# Designing a nanobody against a cyclophilin-like domain protein

The target is a cyclophilin-like domain-containing protein from the TACK group of archaea, and the sequence used may be one domain of it. The binder is a nanobody, a single antibody domain that grips with three loops, CDR1 to CDR3, held on a framework. Both chains are numbered sequentially from their first residue.

All structures and binding outcomes here were computed by a model; none was measured in a laboratory.

Target sequence: MKTAKEGECIIEISTASQESFRIRLLRAVAPLTVSQIMRKLPLKSTVIIHEGKMYIPLDVDAKMDKTVKKAARGDVTYSTISKSMVIYMKDSEIQKPEIKLGQALDIDELSKMKSGTSIILRGECK

Starting nanobody: QVQLQESGGGLVQAGGSLRLSCAASGTIFFEIFMGWYRQAPGKERELVAGIFGGGLTFYADSVKSRFTISRDNAKNTVYLQMNSLKPEDTAVYYCAAIVSAPGPHLYWGQGTQVTVSS

A model of the two together, with the target as the first chain:
Amino acid sequence: MKTAKEGECIIEISTASQESFRIRLLRAVAPLTVSQIMRKLPLKSTVIIHEGKMYIPLDVDAKMDKTVKKAARGDVTYSTISKSMVIYMKDSEIQKPEIKLGQALDIDELSKMKSGTSIILRGECK
Amino acid sequence: QVQLQESGGGLVQAGGSLRLSCAASGTIFFEIFMGWYRQAPGKERELVAGIFGGGLTFYADSVKSRFTISRDNAKNTVYLQMNSLKPEDTAVYYCAAIVSAPGPHLYWGQGTQVTVSS
């Protein structure tokens, strides 16, 4: 049972064609990293798509939050090596540990995005 | 602003090799990502190889084991070593970079033609 203090943050990812997609970040899972991400928003970025992963560069000082070695489709992590938020479009093993952040709410629609697309991230937390 | 200059393209026979270079210059040199895309006539541009500032590399399945991306930080340059070239590799190759300031933006070079004859 989640406690009353467990918050979630919703990030809306929008494109120039006015498509939008949502991801959910969970403070209980990665409180320091989620806080730093939300403080940077709104943020313009771009996507890099390769081998079932979507990389969204963003410059945060990720700290000692819990890491994972596996990801399922729809999982959202942060990679200190790529300095990117990573959205998994297929189940994958993670070669270098990444910080689990949450889940994409629109993964099927997100999976259709093309590499190189410019995006804007906006969000808020409860 | 960031400027990208590609070099090293040309005509080569199948089975041959080429090495592409992409030199980045500008007021701010902090690179999040540098990579190579290619576009053949009538096809969509595709990511061929990339390298992040922290050293993570990746390759399209079609070029794995034949292409190697590398980086010379002192020269702010990335290279694409292309071995065992096939006619299917014929395309315009574009360098791309994402830098952190004033914010993540994908910058493109003008492209260099690679033609692989059979």

The site is mostly a strand surface. Its middle is apolar, with target residues Ile48, Tyr55 and Pro57, and its rim is charged, with Lys44, Glu51, Asp59 and Lys114. In the starting model, the binder's Phe33, Phe52, Phe58 and Ile98 all packed against Ile48. Ile32 and Ile98 covered Pro57, while Pro104 met Ser45 and Leu106 met Thr46. At the rim, the binder's Glu44 and Lys64 formed salt bridges with the target's Lys114 and Glu51.

Each trial below is compared with the reference, meaning the best design up to that point.

## Trial 1: Ile32Val, Phe52Pro, Phe58Lys

In CDR1, Ile32 packed on the target's Pro57. In CDR2, Phe52 lay against Ile48, Tyr55 and Ser82, and Phe58 against Ile48 and His50. The substitutions trimmed the first side chain, replaced the second with proline and gave the third a positive charge.

Predicted binding was greatly reduced, and the starting design stayed the reference. The model could not place the variant with confidence, so no new contacts can be read. A likely reason is the loss of apolar surface, though the three changes cannot be separated.

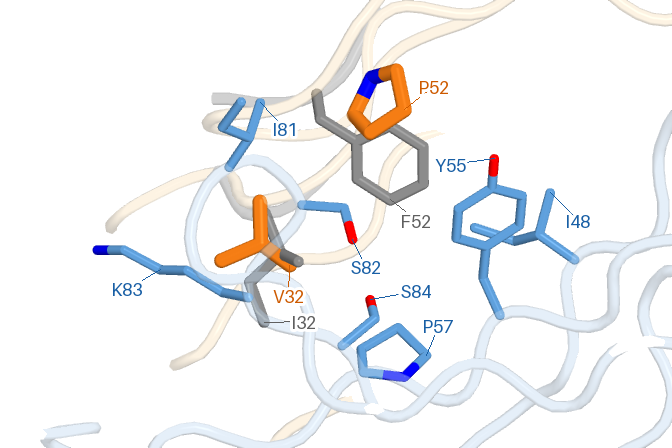
Phe52Pro and Ile32Val, with the old side chains in gray, the new ones in orange and target residues including Ile48, Tyr55 and Pro57 in blue, the variant being laid onto the earlier design's pose. Throughout, dashed lines are the polar contacts of just the one model drawn; only those that persist from model to model count as bonds in the text.

## Trial 2: Leu56Arg, Leu106Lys

Leu56, in CDR2, made only light contact with the target's Tyr55, Ile81 and Ser82. Leu106, in CDR3, packed on Thr46. Both leucines were exchanged for long, positively charged residues.

The pair was expected to hurt badly, and the reference did not change. Once more the model gave no trustworthy placement. Charge may sit poorly where apolar side chains had been, but the pair does not show which substitution mattered more.

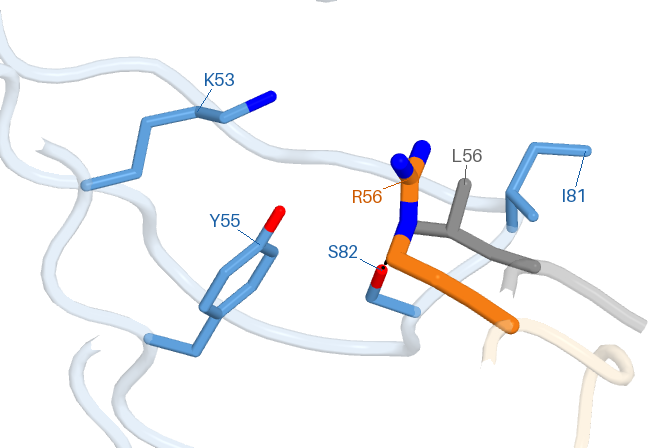
Leu56Arg beside target residues Lys53, Tyr55, Ile81 and Ser82.

## Trial 3: Phe58Leu, Ile98Leu, Pro104Ile

Phe58 packed on the target's Ile48 and His50, Ile98 on Thr46, Ile48 and Pro57, and Pro104 on Ser45. All three substitutions kept the side chains apolar while changing their shape.

The variant was superior by the score and became the reference. Leu58 now packed on His50 and Tyr55, and Leu98 kept Ile48 and Pro57. Ile104 reached Leu43, Ser45 and Leu58, and the unchanged Leu56 gained packing on Ile81. The broader apolar contact of Ile104 may have contributed, but the trial credits only the trio.

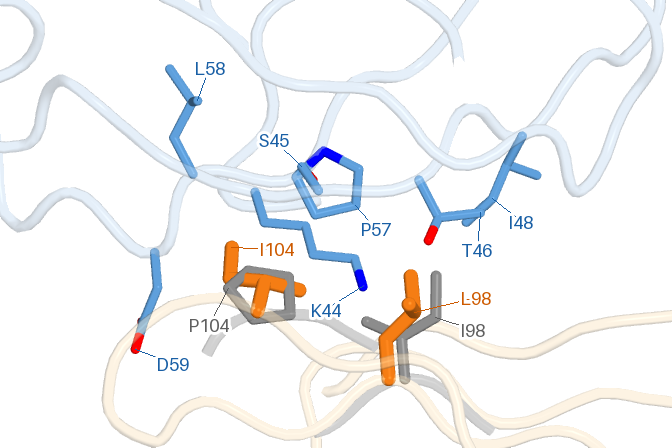
Pro104Ile and Ile98Leu near target residues Ser45, Ile48, Pro57 and Leu58.

## Trial 4: Ile32Leu, Gly55Arg

In the new reference, Ile32 packed on the target's Pro57 and Asp59. Gly55, in CDR2, had no steady contact. One substitution swapped similar apolar side chains; the other added a long, charged one.

The modelled interface improved, and both substitutions were carried forward. Leu32 packed on Asp59 and Lys83, while Arg55 still found no steady partner. In CDR3, the backbones of Ile104 and Leu106 each gained a hydrogen bond to Thr46, although Ile104 lost its packing on Leu43. Those backbone bonds may account for some of the gain.

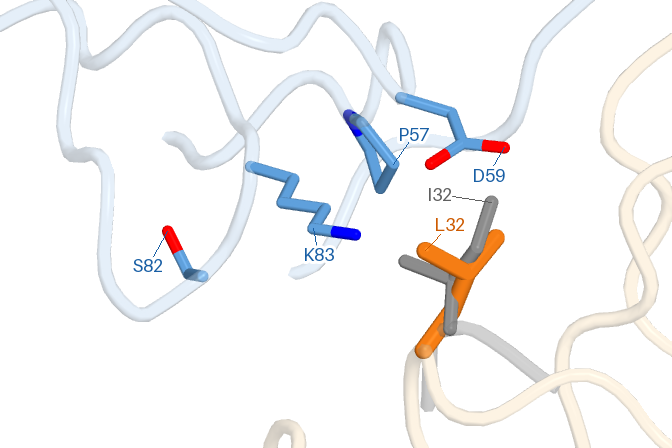
Ile32Leu with target residues Pro57, Asp59, Ser82 and Lys83.

## Trial 5: Phe30Trp, Ile104Glu

Phe30, in CDR1, had no steady target contact. Ile104 was busy: it packed on the target's Ser45, Pro57 and Leu58, and its backbone bonded with Lys44 and Thr46. The substitutions enlarged the first residue and put a negative charge at the second.

Predicted affinity fell, so the reference stood. Trp30 only grazed Asp59, and Glu104 made no more than light contact with Lys40, Leu43 and Lys44. Even with lysines nearby, the charge probably did not repay the lost apolar packing.

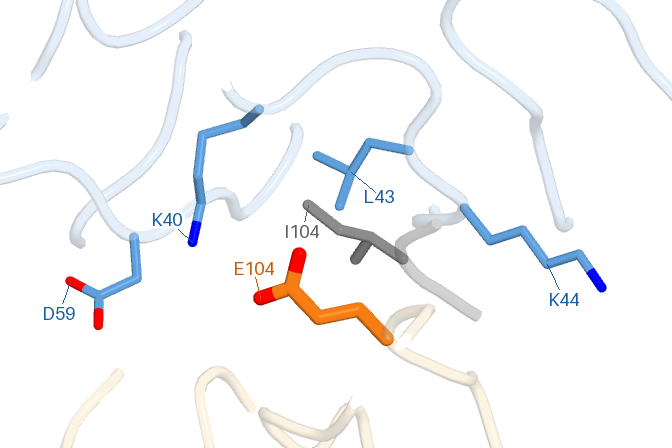
Ile104Glu near target residues Lys40, Leu43, Lys44 and Asp59, with the old binder laid onto the new pose.

## Trial 6: Phe33Asp, Leu106Phe

Phe33, in CDR1, packed on the target's Ile48. Leu106 packed on Thr46 and bonded to it through its backbone. Here an aromatic side chain became a charged one, and a leucine became a bulkier aromatic.

Predicted binding dropped steeply, and the reference was kept. The model settled on no reliable pose. Aspartate is a poor chemical match for the apolar Ile48, which probably hurt, though Leu106Phe may have shared in the loss.

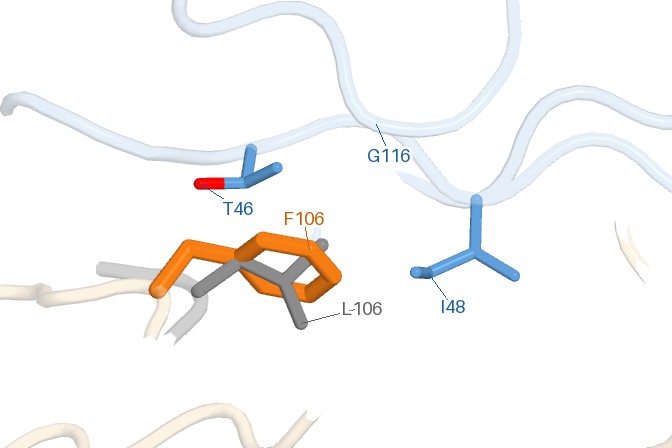
Leu106Phe near target residues Thr46, Ile48 and Gly116, with the variant laid onto the earlier design's pose.

## Trial 7: Tyr59Phe

Tyr59, in CDR2, held the target's His50 through a backbone hydrogen bond. The single substitution removed only the side chain's hydroxyl group.

Predicted binding was essentially unchanged, and the reference kept its tyrosine. Phe59 made the same backbone bond to His50. The hydroxyl therefore seems to matter little here, as expected if the backbone does the work.

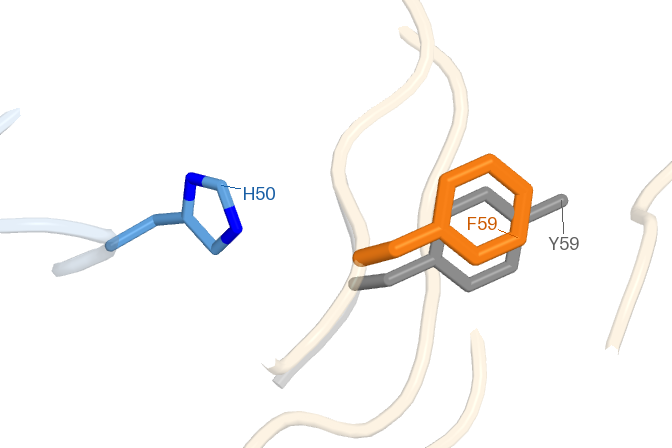
Tyr59Phe beside the target's His50.

## Trial 8: Gly103Asn

Gly103, in CDR3, only brushed the target's Leu43 and Lys44. Asparagine gave this position a small polar side chain.

The change was expected to help, and it was carried forward. Asn103 packed on Lys44, and its side chain hydrogen-bonded to that residue's backbone. Elsewhere, Ser100 gained packing on Asp59 while Leu32 lost Lys83. Since this was the only substitution, the gain belongs to it, and the new polar contact is the likely reason.

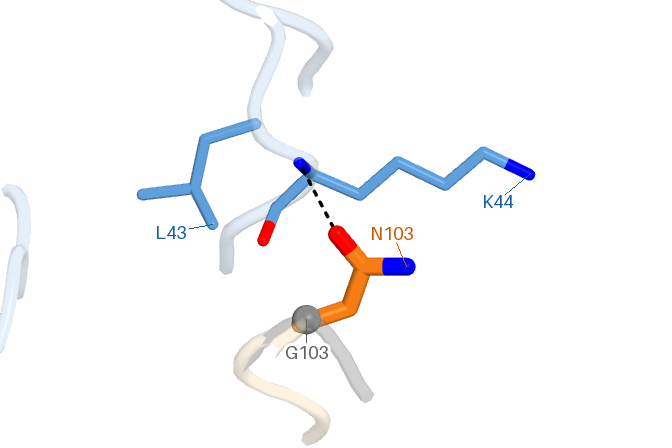
Gly103Asn with target residues Leu43 and Lys44.

## Trial 9: Phe52Val, Tyr59Gln, Pro102Ile

Phe52 packed on the target's Ile48, Tyr55 and Ser82, Tyr59 made its backbone bond to His50, and Pro102 lightly touched Leu43. The trio shortened one apolar residue, replaced an aromatic with a polar one and changed a loop proline to isoleucine.

By the score, the variant was level with the reference, which stayed in place. Val52 kept Ile48 and Ser82 but lost Tyr55, Gln59 lost the backbone bond, and Ile102 had no steady contact. Lys64 also lost its salt bridge with Glu51, while Gly53 gained a backbone bond with Ser82. Gains and losses may have offset each other.

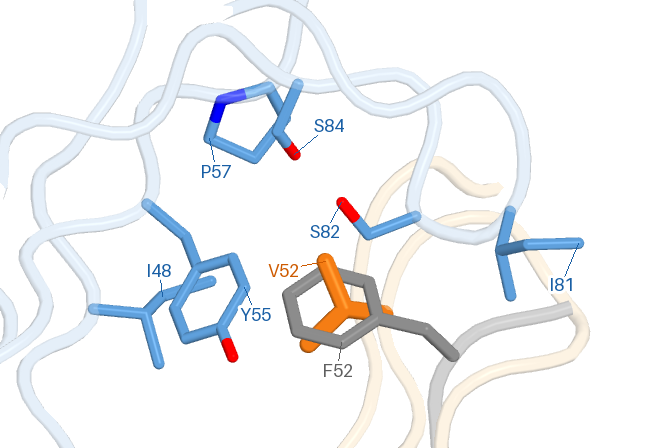
Phe52Val near target residues Ile48, Tyr55, Pro57 and Ser82.

## Trial 10: Leu106Tyr

By this stage, Leu106 contacted the target through packing on Thr46. Tyrosine is larger and adds a hydroxyl group.

The substitution was inferior by the score, and leucine stayed in the reference. Tyr106 kept Thr46 and added Gly116, but Asn103 lost both its packing and its hydrogen bond at Lys44, and Leu98 lost Ile48. The extra bulk may have disturbed its CDR3 neighbors.

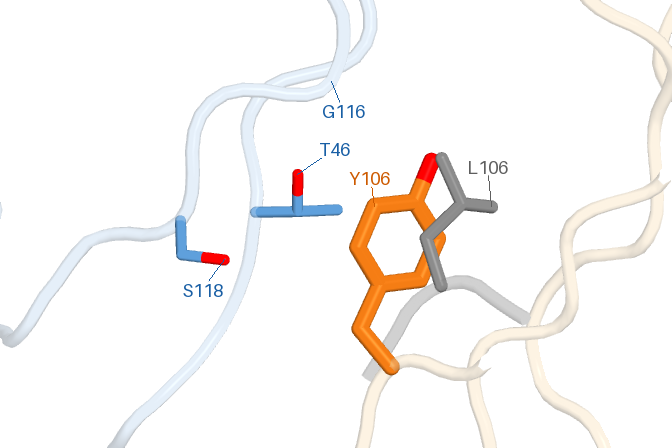
Leu106Tyr with target residues Thr46, Gly116 and Ser118.

## Trial 11: Phe33Tyr, Leu58Ala

Phe33 packed on the target's Ile48, and Leu58 on His50 and Tyr55. The first substitution added a hydroxyl group; the second cut a side chain short.

Predicted affinity fell sharply, leaving the reference as it was. Tyr33 kept Ile48 and even gained a hydrogen bond to His50. Ala58 packed on His50 and Glu51 but no longer on Tyr55. Lost apolar surface at position 58 is one plausible cause, but the pair leaves the blame shared.

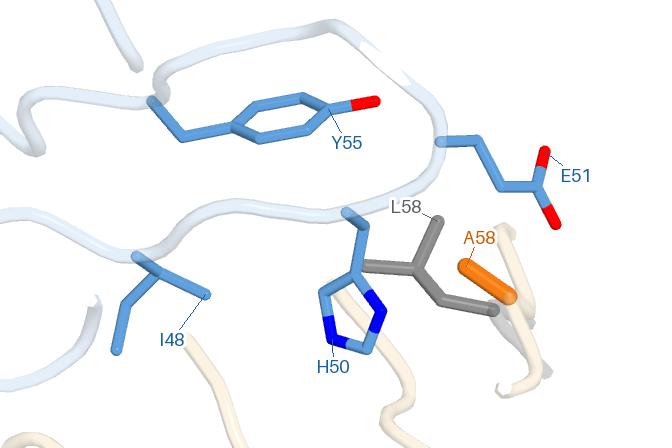
Leu58Ala near target residues Ile48, His50, Glu51 and Tyr55.

## Trial 12: Pro102Arg, Leu106Ser

Pro102 grazed the target's Leu43, and Leu106 packed on Thr46. Arginine brought length and charge to the first position, and serine made the second small and polar.

Predicted binding improved, and the pair entered the reference. Arg102 lightly touched Lys40, Pro42 and Leu43, while Ser106 had only slight contact with Thr46 and Ser118. Ile104 also lost its backbone bond to Thr46. These contacts do not explain the gain.

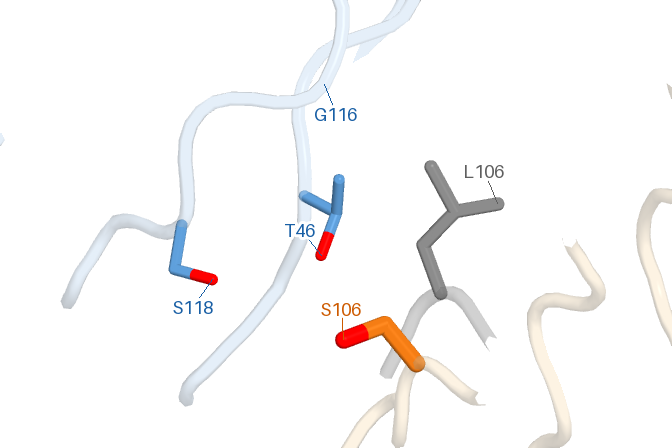
Leu106Ser with target residues Thr46, Gly116 and Ser118.

## Trial 13: Leu58Phe, Arg102Tyr, Ile104Pro

Leu58 packed on the target's His50, and Arg102 lay loosely by Lys40, Pro42 and Leu43. Ile104 packed on Ser45, Pro57 and Leu58 and shared a backbone hydrogen bond with Lys44. Two of the substitutions restored starting residues, Phe58 and Pro104.

The modelled interface deteriorated greatly, and the reference remained. Phe58 regained Tyr55, but Pro104 packed only on Leu43, and Leu98 lost Thr46 and Ile48. Proline's limited capacity for backbone hydrogen bonding may be part of the reason.

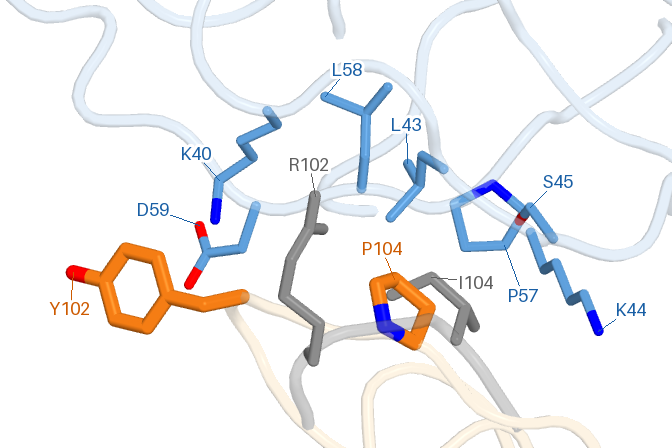
Ile104Pro and Arg102Tyr near target residues Leu43, Lys44, Ser45 and Pro57.

## Trial 14: Phe33Leu

Phe33 was still packed on the target's Ile48. Leucine is also apolar but lacks the aromatic ring.

This single substitution was expected to hurt badly, and phenylalanine stayed. Leu33 still packed on Ile48, so the listed contacts do not account for the size of the drop. The missing ring is a possible cause.

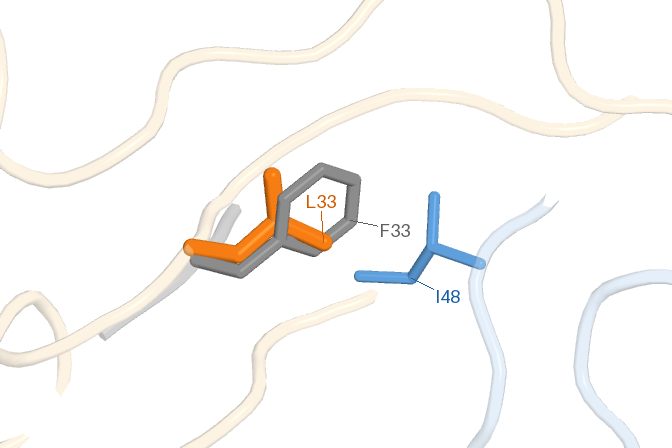
Phe33Leu against the target's Ile48.

## Trial 15: Phe33Tyr, Asn103Lys

Phe33 packed on the target's Ile48, while Asn103 packed on Lys44 and hydrogen-bonded to its backbone. Tyrosine returned at position 33, now alongside a positive charge at 103.

Predicted binding was far weaker, and the reference did not move. Tyr33 retained Ile48, but Lys103 had no steady contact, and Ile104 lost its backbone bond with Lys44. Like charges on Lys103 and the target's Lys44 may repel, although Phe33Tyr may also have contributed.

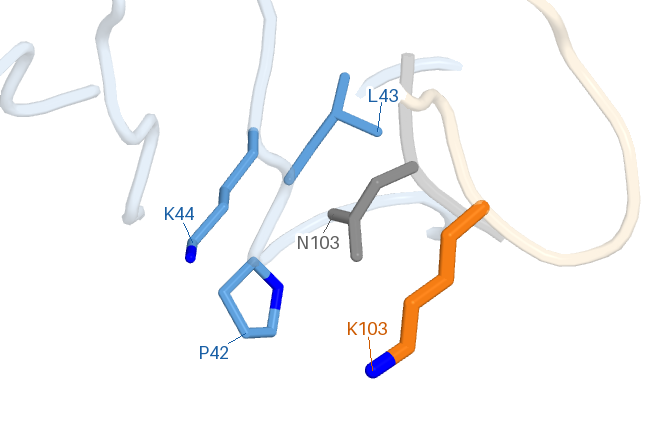
Asn103Lys near target residues Pro42, Leu43 and Lys44.

## Trial 16: Leu56Gly, Leu98His, Ile104Leu

Leu56 lightly touched the target's Tyr55, Ile81 and Ser82. Leu98 packed on Thr46, Ile48 and Pro57, and Ile104 on Ser45, Pro57 and Leu58. The trio removed one side chain, made another more polar and reshaped a third.

The variant was much inferior by the score, so the reference held. His98 kept only Thr46, and Leu104 packed on Lys44 and Ser45. Phe52 lost Ile48, and Asn103 lost its hydrogen bond to Lys44. Weaker apolar packing is the likely theme, with no single culprit.

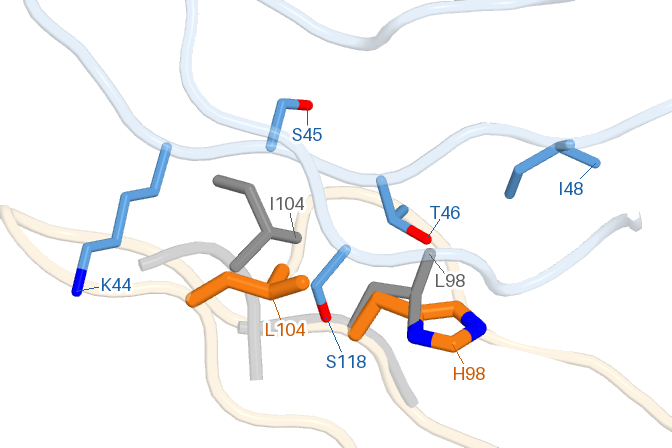
Ile104Leu and Leu98His near target residues Lys44, Ser45, Thr46 and Ile48, with the old binder laid onto the new pose.

## Trial 17: Leu32Tyr, Leu56Tyr

Leu32 packed on the target's Asp59, and Leu56 still made light contact with Tyr55, Ile81 and Ser82. Both became larger aromatics able to hydrogen-bond.

Predicted affinity fell heavily, and neither tyrosine was kept. Yet Tyr32 packed on Pro57, Leu58, Asp59 and Lys83 and bonded to Asp59's backbone, while Tyr56 packed on and bonded to Tyr55. Elsewhere, Leu98 lost Pro57 and Ser100 lost Asp59. The added contacts do not explain the fall; the new bulk may have strained the fit.

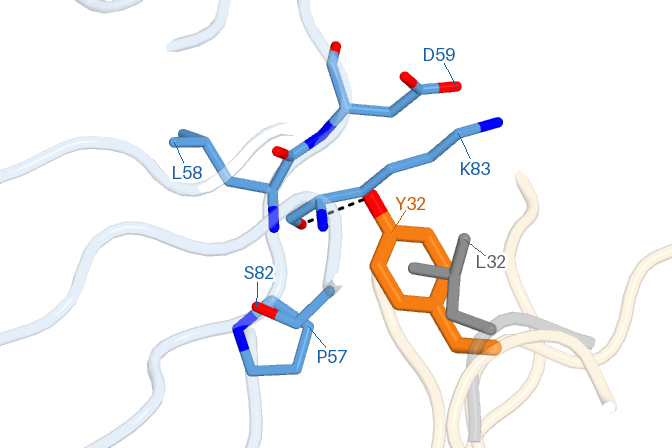
Leu32Tyr with target residues Pro57, Leu58, Asp59 and Lys83.

## The best design

The overall best was the design reached in trial 12, predicted to bind far better than the start. It carries Ile32Leu, Gly55Arg, Phe58Leu, Ile98Leu, Pro102Arg, Gly103Asn, Pro104Ile and Leu106Ser.

Final nanobody: QVQLQESGGGLVQAGGSLRLSCAASGTIFFELFMGWYRQAPGKERELVAGIFGGRLTLYADSVKSRFTISRDNAKNTVYLQMNSLKPEDTAVYYCAALVSARNIHSYWGQGTQVTVSS

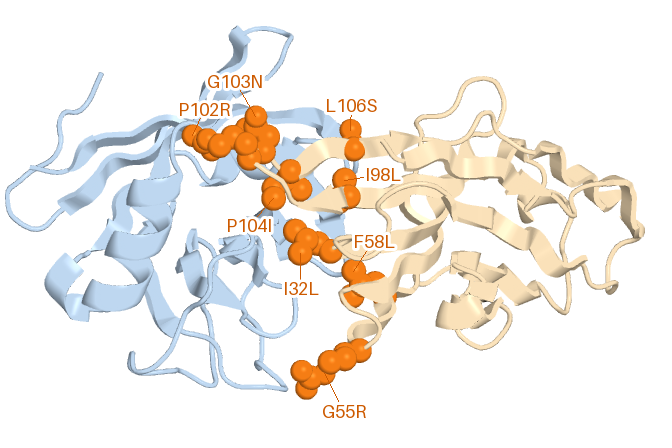
The whole final complex, with the target in pale blue, the binder in pale orange and the side chains that differ from the start as orange spheres.

## What this target wants from a binder

The predictions favor an apolar core over the target's Ile48 and Pro57. Phe33 is its clearest requirement: leucine alone was predicted to cost a great deal, and the aspartate and tyrosine variants also fell, though in company. Leucine at 98 and isoleucine at 104 belonged to a favored trio, while histidine at 98 and proline, glutamate or leucine at 104 appeared only in losing combinations. Phe52 may tolerate valine, judging by one neutral trio.

At 32 and 58, the predictions favor leucine, again with shared credit. More contact is not always better: tyrosine at 32 touched more of the target in a pair that fared far worse.

At the rim, Asn103 has the firmest support, because it was tested alone and reached Lys44's backbone. Lysine there is best avoided, as it would face a target lysine. Position 59 seems to need no hydroxyl group. At 106, tyrosine alone was unfavorable, and serine came out ahead only together with Arg102. The benefits of Arg102 and Arg55 remain unresolved, since neither was tested alone or made firm contact.

The general lesson is to fill the apolar center with well-fitting side chains, use small polar groups where they can reach the target's backbone, and be wary of adding bulk or charge merely to gain contacts.